# Design review of a minibinder against a DUF695 domain-containing protein

The target was a DUF695 domain-containing protein from Alcaligenaceae.

Target sequence: MSSIFPGDLWSIGEAQVNGLPVVVRFRTGLPAEPARQRADNLIIISWPYAGIDSGMPNDEDKQHTNRFEEAIEKGFDDSDIGVQVACLTGNHQKEWRFYTHDVEAFLDAFNICLAGHPTYPIQLGTYKDPDWNGLAGLQPKGSDQLH

Starting binder: QLNFLPGSLEERRGLRVRPFGPNSELIERMLNADEPPTEEELKEFRQVLKNASPEARDVLEDYIERLQARFAAKAKR

Folding the sequences together gives this model.
């Protein structure tokens, strides 16, 4: 499933939300249309944290969110169930975006990834997104400055 | 313990994402690399950090530290 991204390439940049900086790490480009039409459910996992005044995480927030992030990245590596497409850090939260063809199967695999972990303070949203706007909207629009 | 995320997809759909200056490709190469960063790459990375907001620098450094730890773990295998 991760092979739906040729080259397995990631991009990183900075955005603003509520006037606060947000670091955005996201897959470079979109997969082909058949893969998008199959995996048409967007999963957003959000971890609100207090952090520092800039909205960035403090050391404890980083330690705890990193432990969670490593578990879900490992659990969905080469998975047919879900593929991570983005991670956003800032504005007093960390957020992970996935696409899946089967939300119930995703949630089952997600719980397996976290077996033996403590309860994390996360919120989860699911959305029909066959056009993949949750990733397309992160791609640079002023690409003339990048090329 | 899963709580539902409030809000619509339209509120989260996209952001105006900007690169970290002209050397943002270095950070991306380091994140995607199969080998640990060289001393030259780490020196260039510090220059790229100057183009990031001061607030974002800690997050970028954390990503690089985690990358270095991952390669150190692989080297022990």
């Amino acid at each position: 499933m991760s092979s739906i991204f040729p080259g397995d390439l990631w991009s990183i940049g900075e955005a603003q939300v509520n006037g606060l900086p947000v670091v955005v790490r996201f897959r470079t480009g979109l997969p082909a249309e058949p893969a998008r039409q199959r995996a048409d459910n967007l999963i957003i996992i959000s971890w609100p944290y207090a952090g520092i005044d800039s909205g960035m995480p403090n050391d404890e927030d980083k330690q705890h969110t990193n432990r969670f992030e490593e578990a879900i990245e490992k659990g969905f590596d080469d998975s047919d169930i879900g593929v991570q497409v983005a991670c956003l850090t800032g504005n007093h939260q960390k957020e992970w975006r996935f696409y899946t063809h089967d939300v119930e199967a995703f949630l089952d695999a997600f719980n397996i990834c976290l077996a033996g972990h403590p309860t994390y303070p996360i919120q989860l949203g699911t959305y029909k997104d066959p056009d993949w706007n949750g990733l397309a909207g992160l791609q640079p629009k002023g690409s003339d400055q990048l090329h | 313990q899963l709580n539902f995320l409030p809000g619509s997809l339209e509120e989260r759909r996209g952001l105006r994402v900007r690169p970290f200056g002209p050397n943002s490709e270095l950070i991306e190469r380091m994140l995607n690399a199969d080998e640990p960063p060289t001393e030259e790459e780490l020196k260039e990375f510090r220059q790229v950090l100057k183009n990031a907001s001061p607030e974002a620098r800690d997050v970028l450094e954390d990503y690089i530290e985690r990358l270095q730890a991952r390669f150190a773990a692989k080297a022990k295998r």

All structures and binding changes described here were predicted by computation, and none was measured.

## The central loop, edge strand and helix 4

Adding F20D and V59L to the starting binder was predicted to weaken binding. In the binder's central loop, F20 had covered target I12, G13, E14 and V23, while V59 in helix 4 had met target V23, P57 and T89. The variant could not be placed reliably on the target. Putting a charge against a largely nonpolar patch was a plausible cause, although V59L was not tested separately.

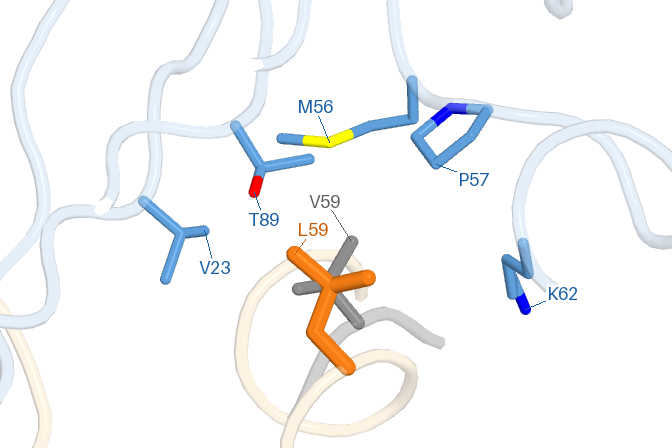
V59L is shown near target V23, P57 and T89, with the old side chain gray, the new one orange and target residues blue. Dashes in these pictures mark polar contacts in a single prediction; some don't hold up in repeat predictions, and the text doesn't count them.

The N3V, I27L and S53F design was modelled to bind about as well as the incumbent, still the starting sequence. On the binder's edge strand, V3 kept the backbone hydrogen bond to target L124, which needs no particular side chain. L27 in helix 2 stayed against target I12, and F53 replaced a loop serine's hydrogen bond to target E14 with packing. None of these substitutions was retained.

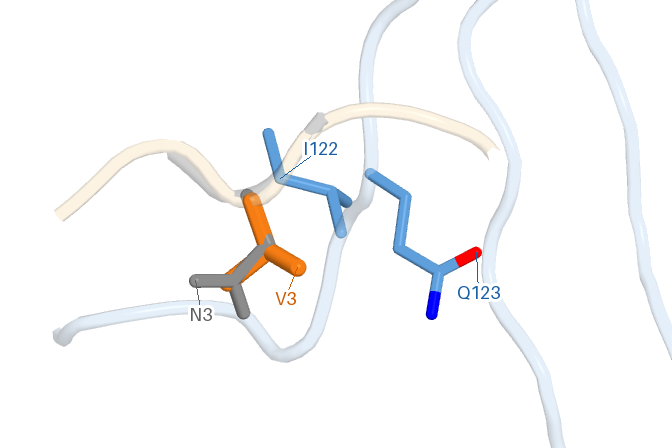
N3V is shown beside target I122 and Q123.

The L5F and V17I variant showed essentially unchanged predicted binding and was set aside. F5 preserved the strand's backbone bond to target L124 and most of the leucine's packing, losing target S46. In the loop, the slightly larger I17 occupied the same nonpolar site as valine, formed by target G13, V24, F26 and L138.

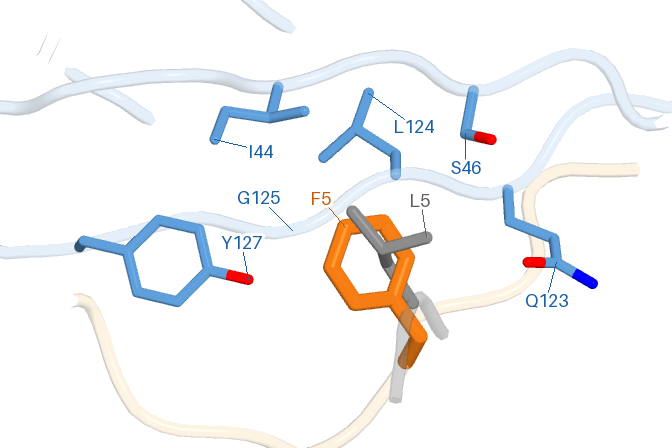
L5F is shown among target I44, S46, Q123, L124 and G125.

Adding N3S and L5V was expected to make little difference to binding, and the incumbent stayed. The smaller side chains gave up packing, including that against target Q123, but both positions kept their backbone bonds to target L124. This suggested that strand pairing mattered more here than side-chain bulk.

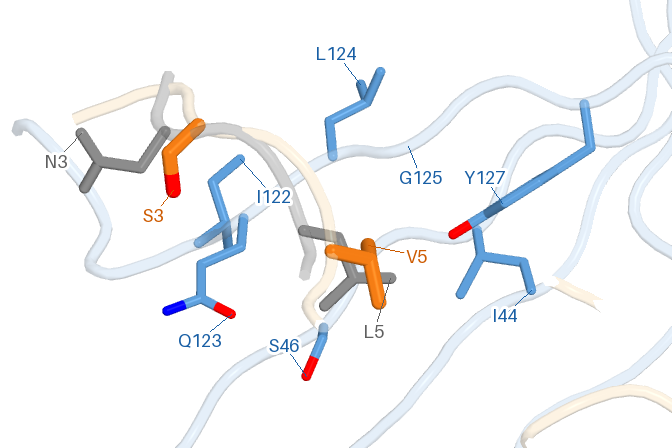
L5V and N3S are shown with target I44, Q123, L124 and G125.

With D58W, D62N and R66S in helix 4, the design was computed to be about as good a binder as the incumbent and was not adopted. S66 lost the arginine's salt bridges to target E69 and E70, while binder N62 kept the hydrogen bond to target N66. W58 added packing against target P57 and K62. Either that compensated, or the salt bridges had contributed little.

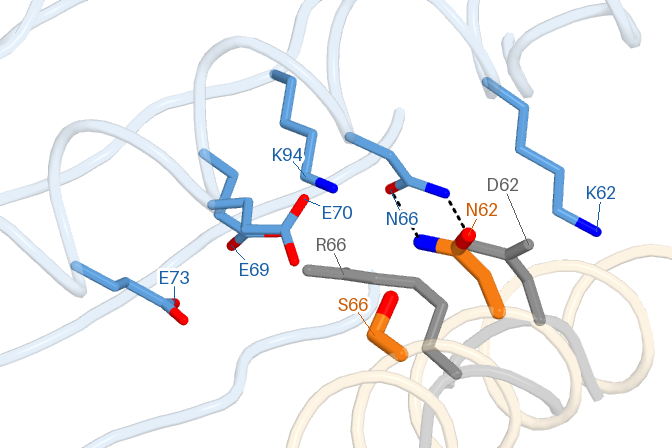
R66S and D62N are shown facing target K62, N66, E69 and E70.

The G7F, G14R and F20L variant showed improved predicted binding and became the incumbent. L20 still lay against target I12, G13 and E14, left target V23, and gained a backbone hydrogen bond to target I12. Binder N23 also formed a hydrogen bond to target S11. Neither F7, just after the strand, nor R14 in helix 1 made a persistent contact. A smaller hydrophobic residue at position 20 may have let the loop settle, but its effect was not isolated.

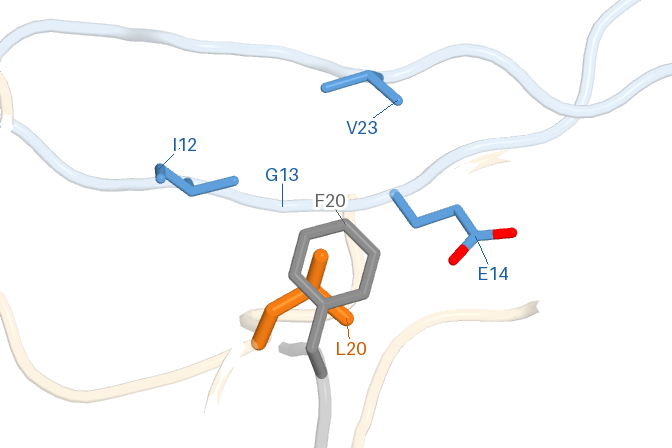
F20L is shown against target I12, G13, E14 and V23.

Adding L5F and L60V to this incumbent was predicted to make binding much tighter, and both were carried forward. F5 met target Q123 in place of I44 and G125, while V60 in helix 4 largely withdrew from target I12 and V23. The binder shifted, bringing E28 and L31 of helix 2 against target S11 and I12, although L20 lost its new backbone bond. Since L5F had appeared in an earlier neutral design, the gain may have depended on L60V or on the changed background. The substituted residues' own contacts did not explain it.

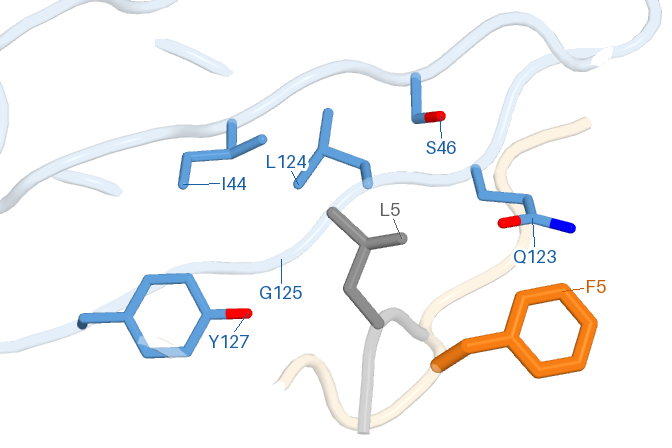
L5F is shown with target I44, Q123, G125 and Y127.

## Helix 2 and the neighbouring loops

The F7P and E28R design was modelled as a worse binder than the incumbent. By then, F7 lay against target S46, L124, G125 and Y127 and made a backbone hydrogen bond to Y127. Proline, which lacks a backbone NH, only grazed that tyrosine. R28 lost the glutamate's hydrogen bond to the backbone of target I12 and reached toward target G7, D8 and L9. The binder moved, and its L31 and N32 lost their contacts. Either substitution could have been responsible.

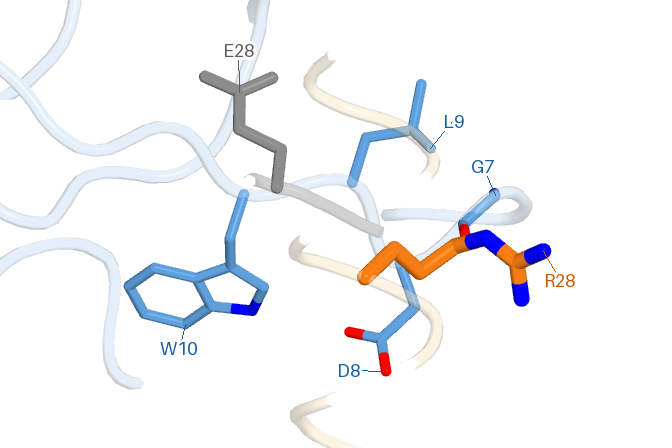
E28R is shown near target G7, D8, L9 and W10, with the old binder laid onto the new pose.

The F4V, L20F and D58E variant showed sharply reduced predicted binding. V4 lost the strand phenylalanine's packing against target L107 and L124, and E58 did not keep the aspartate's salt bridge to target K62. F20 touched the same residues as leucine, but binder E28 lost its bond to target I12. Lost hydrophobic contact and renewed bulk in the loop were both plausible contributors.

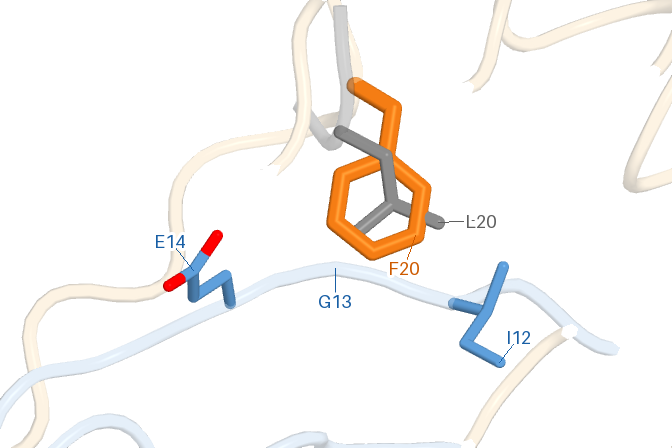
L20F is shown against target I12, G13 and E14.

Adding L20E, N32Y and R66K was expected to make binding far weaker. No dependable complex emerged, so only the old contacts could guide an explanation. L20E put a charge where leucine had packed beside target I12 and the acidic E14. N32Y removed an amide bonded to the backbone of target W10, and R66K shortened the basic side chain facing target E69, E70 and E73.

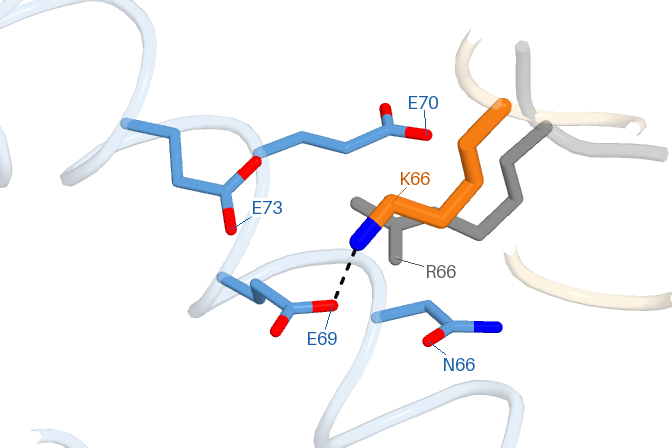
R66K is shown with target N66, E69, E70 and E73.

With N32Y alone, the design was computed to be a far worse binder than the incumbent. The asparagine had rested on target L9 and hydrogen-bonded to the backbone of target W10. Tyrosine instead lay against target E73 and D77 in a shifted complex, and binder E28 lost its hold on target S11 and I12. The ring probably could not fit where the small amide had secured helix 2.

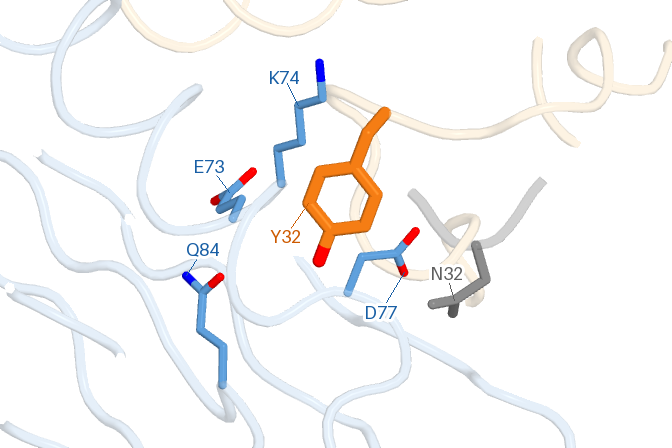
N32Y is shown near target E73, K74, D77 and Q84, with the old binder laid onto the new pose.

The L20Y variant showed greatly reduced binding in the prediction. Tyrosine kept the packing against target I12, G13 and E14 and even added hydrogen bonds to I12 and E14, so the contacts alone did not account for the loss. The binder did shift, suggesting that the larger, more polar side chain was accommodated at a cost to the overall fit.

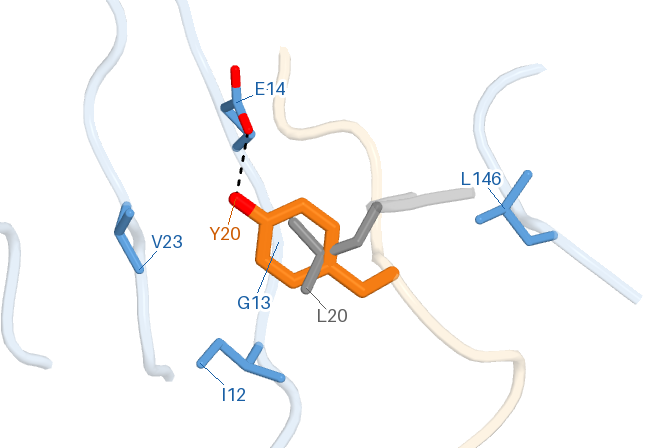
L20Y is shown among target I12, G13, E14, V23 and L146.

Adding R16T, N32W and S53K was predicted to weaken binding severely. Loop position 16 remained marginal to the interface, and K53 stayed in contact with target E14. W32 found no stable partner, the binder moved, and its E28 and L31 lost their contacts with target I12. The resemblance to N32Y pointed to bulk at position 32, without excluding the other substitutions.

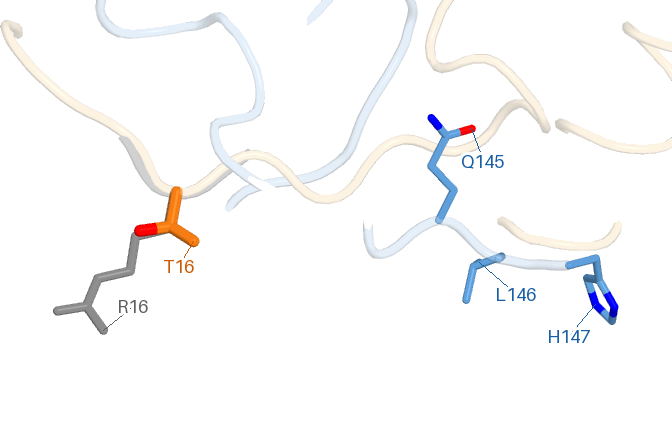
R16T is shown near target Q145, L146 and H147.

## The edge strand and helices 1 and 2

The F4W and L9W design was modelled to bind about as well as the incumbent and was not kept. W4 retained the packing against target L107 and L124 and extended it to G125 and T126. In helix 1, W9 reached beyond target Y127 to L42, I44, R97, N133 and G134, while binder L15 lost target L138. Broader contact brought no clear predicted benefit.

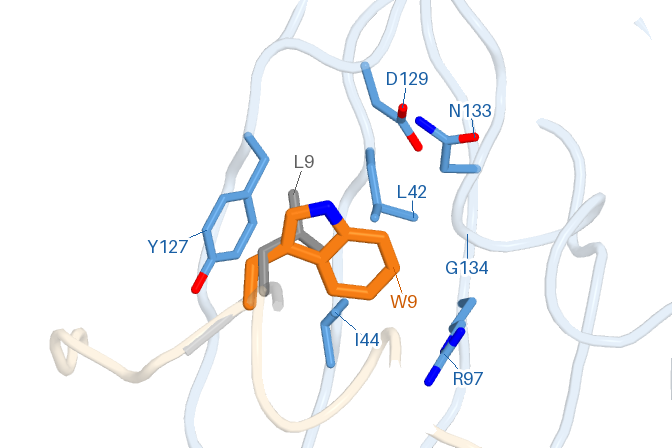
Binder L9W is shown among target L42, I44, R97, Y127 and N133.

The F7Q and E28F variant showed about the same predicted binding, leaving the incumbent in place. Q7 gave up nearly all the phenylalanine's contacts. F28 lost the hydrogen bond to target I12 but packed against target L9, W10 and L146, and binder R16 gained a salt bridge to target D144. These gains may have offset the losses.

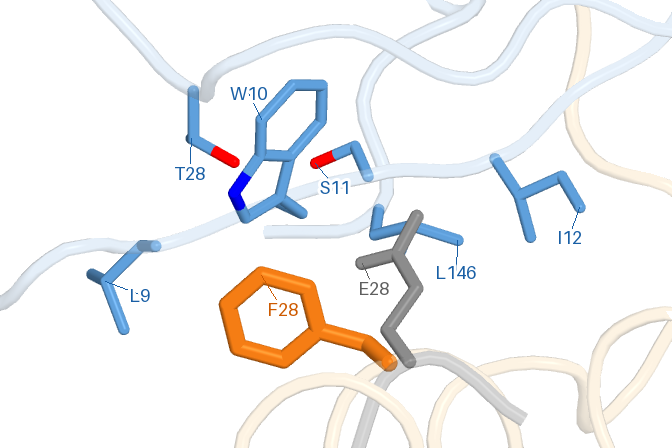
E28F is shown with target L9, W10, S11, I12 and L146.

Adding L31I was predicted to tighten binding, and this design became the incumbent. Leucine had touched only target I12, whereas isoleucine also reached target W10 and R25, although binder Y63 lost a hydrogen bond to that arginine. Because the two side chains are the same size, branching nearer the backbone probably gave helix 2 a closer fit.

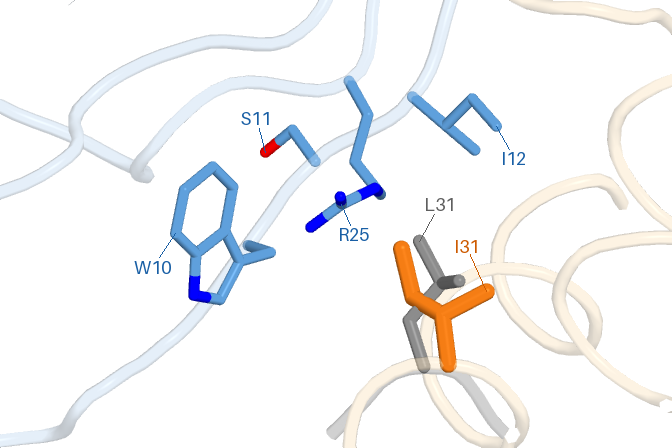
L31I is shown against target W10, S11, I12 and R25.

## The whole interface

The best design carried L5F, G7F, G14R, F20L, L31I and L60V. It was predicted to bind far better than the starting binder, with a confidently modelled interface.

Final binder: QLNFFPFSLEERRRLRVRPLGPNSELIERMINADEPPTEEELKEFRQVLKNASPEARDVVEDYIERLQARFAAKAKR

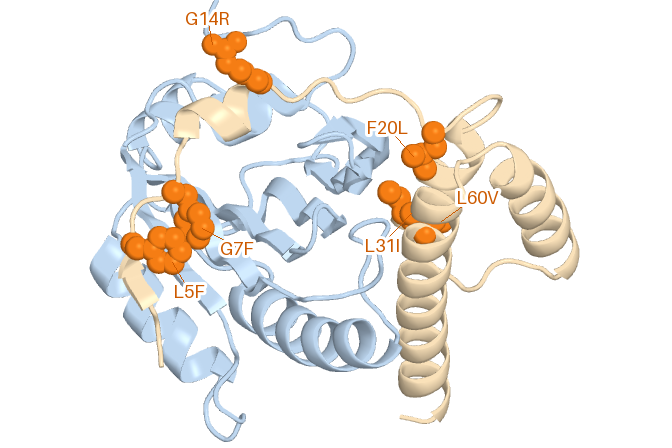
The final complex is shown with the target pale blue, the binder pale orange and side chains that differ from the start as orange spheres.

The predictions favored a close fit along target L9 to E14. The clearest evidence supported a small hydrogen-bonding asparagine at binder position 32, isoleucine over leucine at 31, and leucine over tyrosine at 20. Binder E28 bonded to the target backbone in the same region, although a design with phenylalanine there held level.

Elsewhere, the favored design paired its edge strand with target L124, set an aromatic residue at position 4 against target L107, and placed the aliphatic V17 against target V24, F26 and L138. Binder positions 3 and 5 accepted varied side chains. Helix 4 supplied nonpolar packing through V59 and complementary charges through D58, R66 and R70, though an early design tolerated replacing D58 and R66 together.

The predictions argued against large aromatics at position 32 and tyrosine at 20. Acidic residues at 20, and the combinations containing F4V or F7P with E28R, also fared poorly, but no single substitution could be blamed. Overall, the models favored keeping the central loop and helix 2 well seated over simply adding contacts.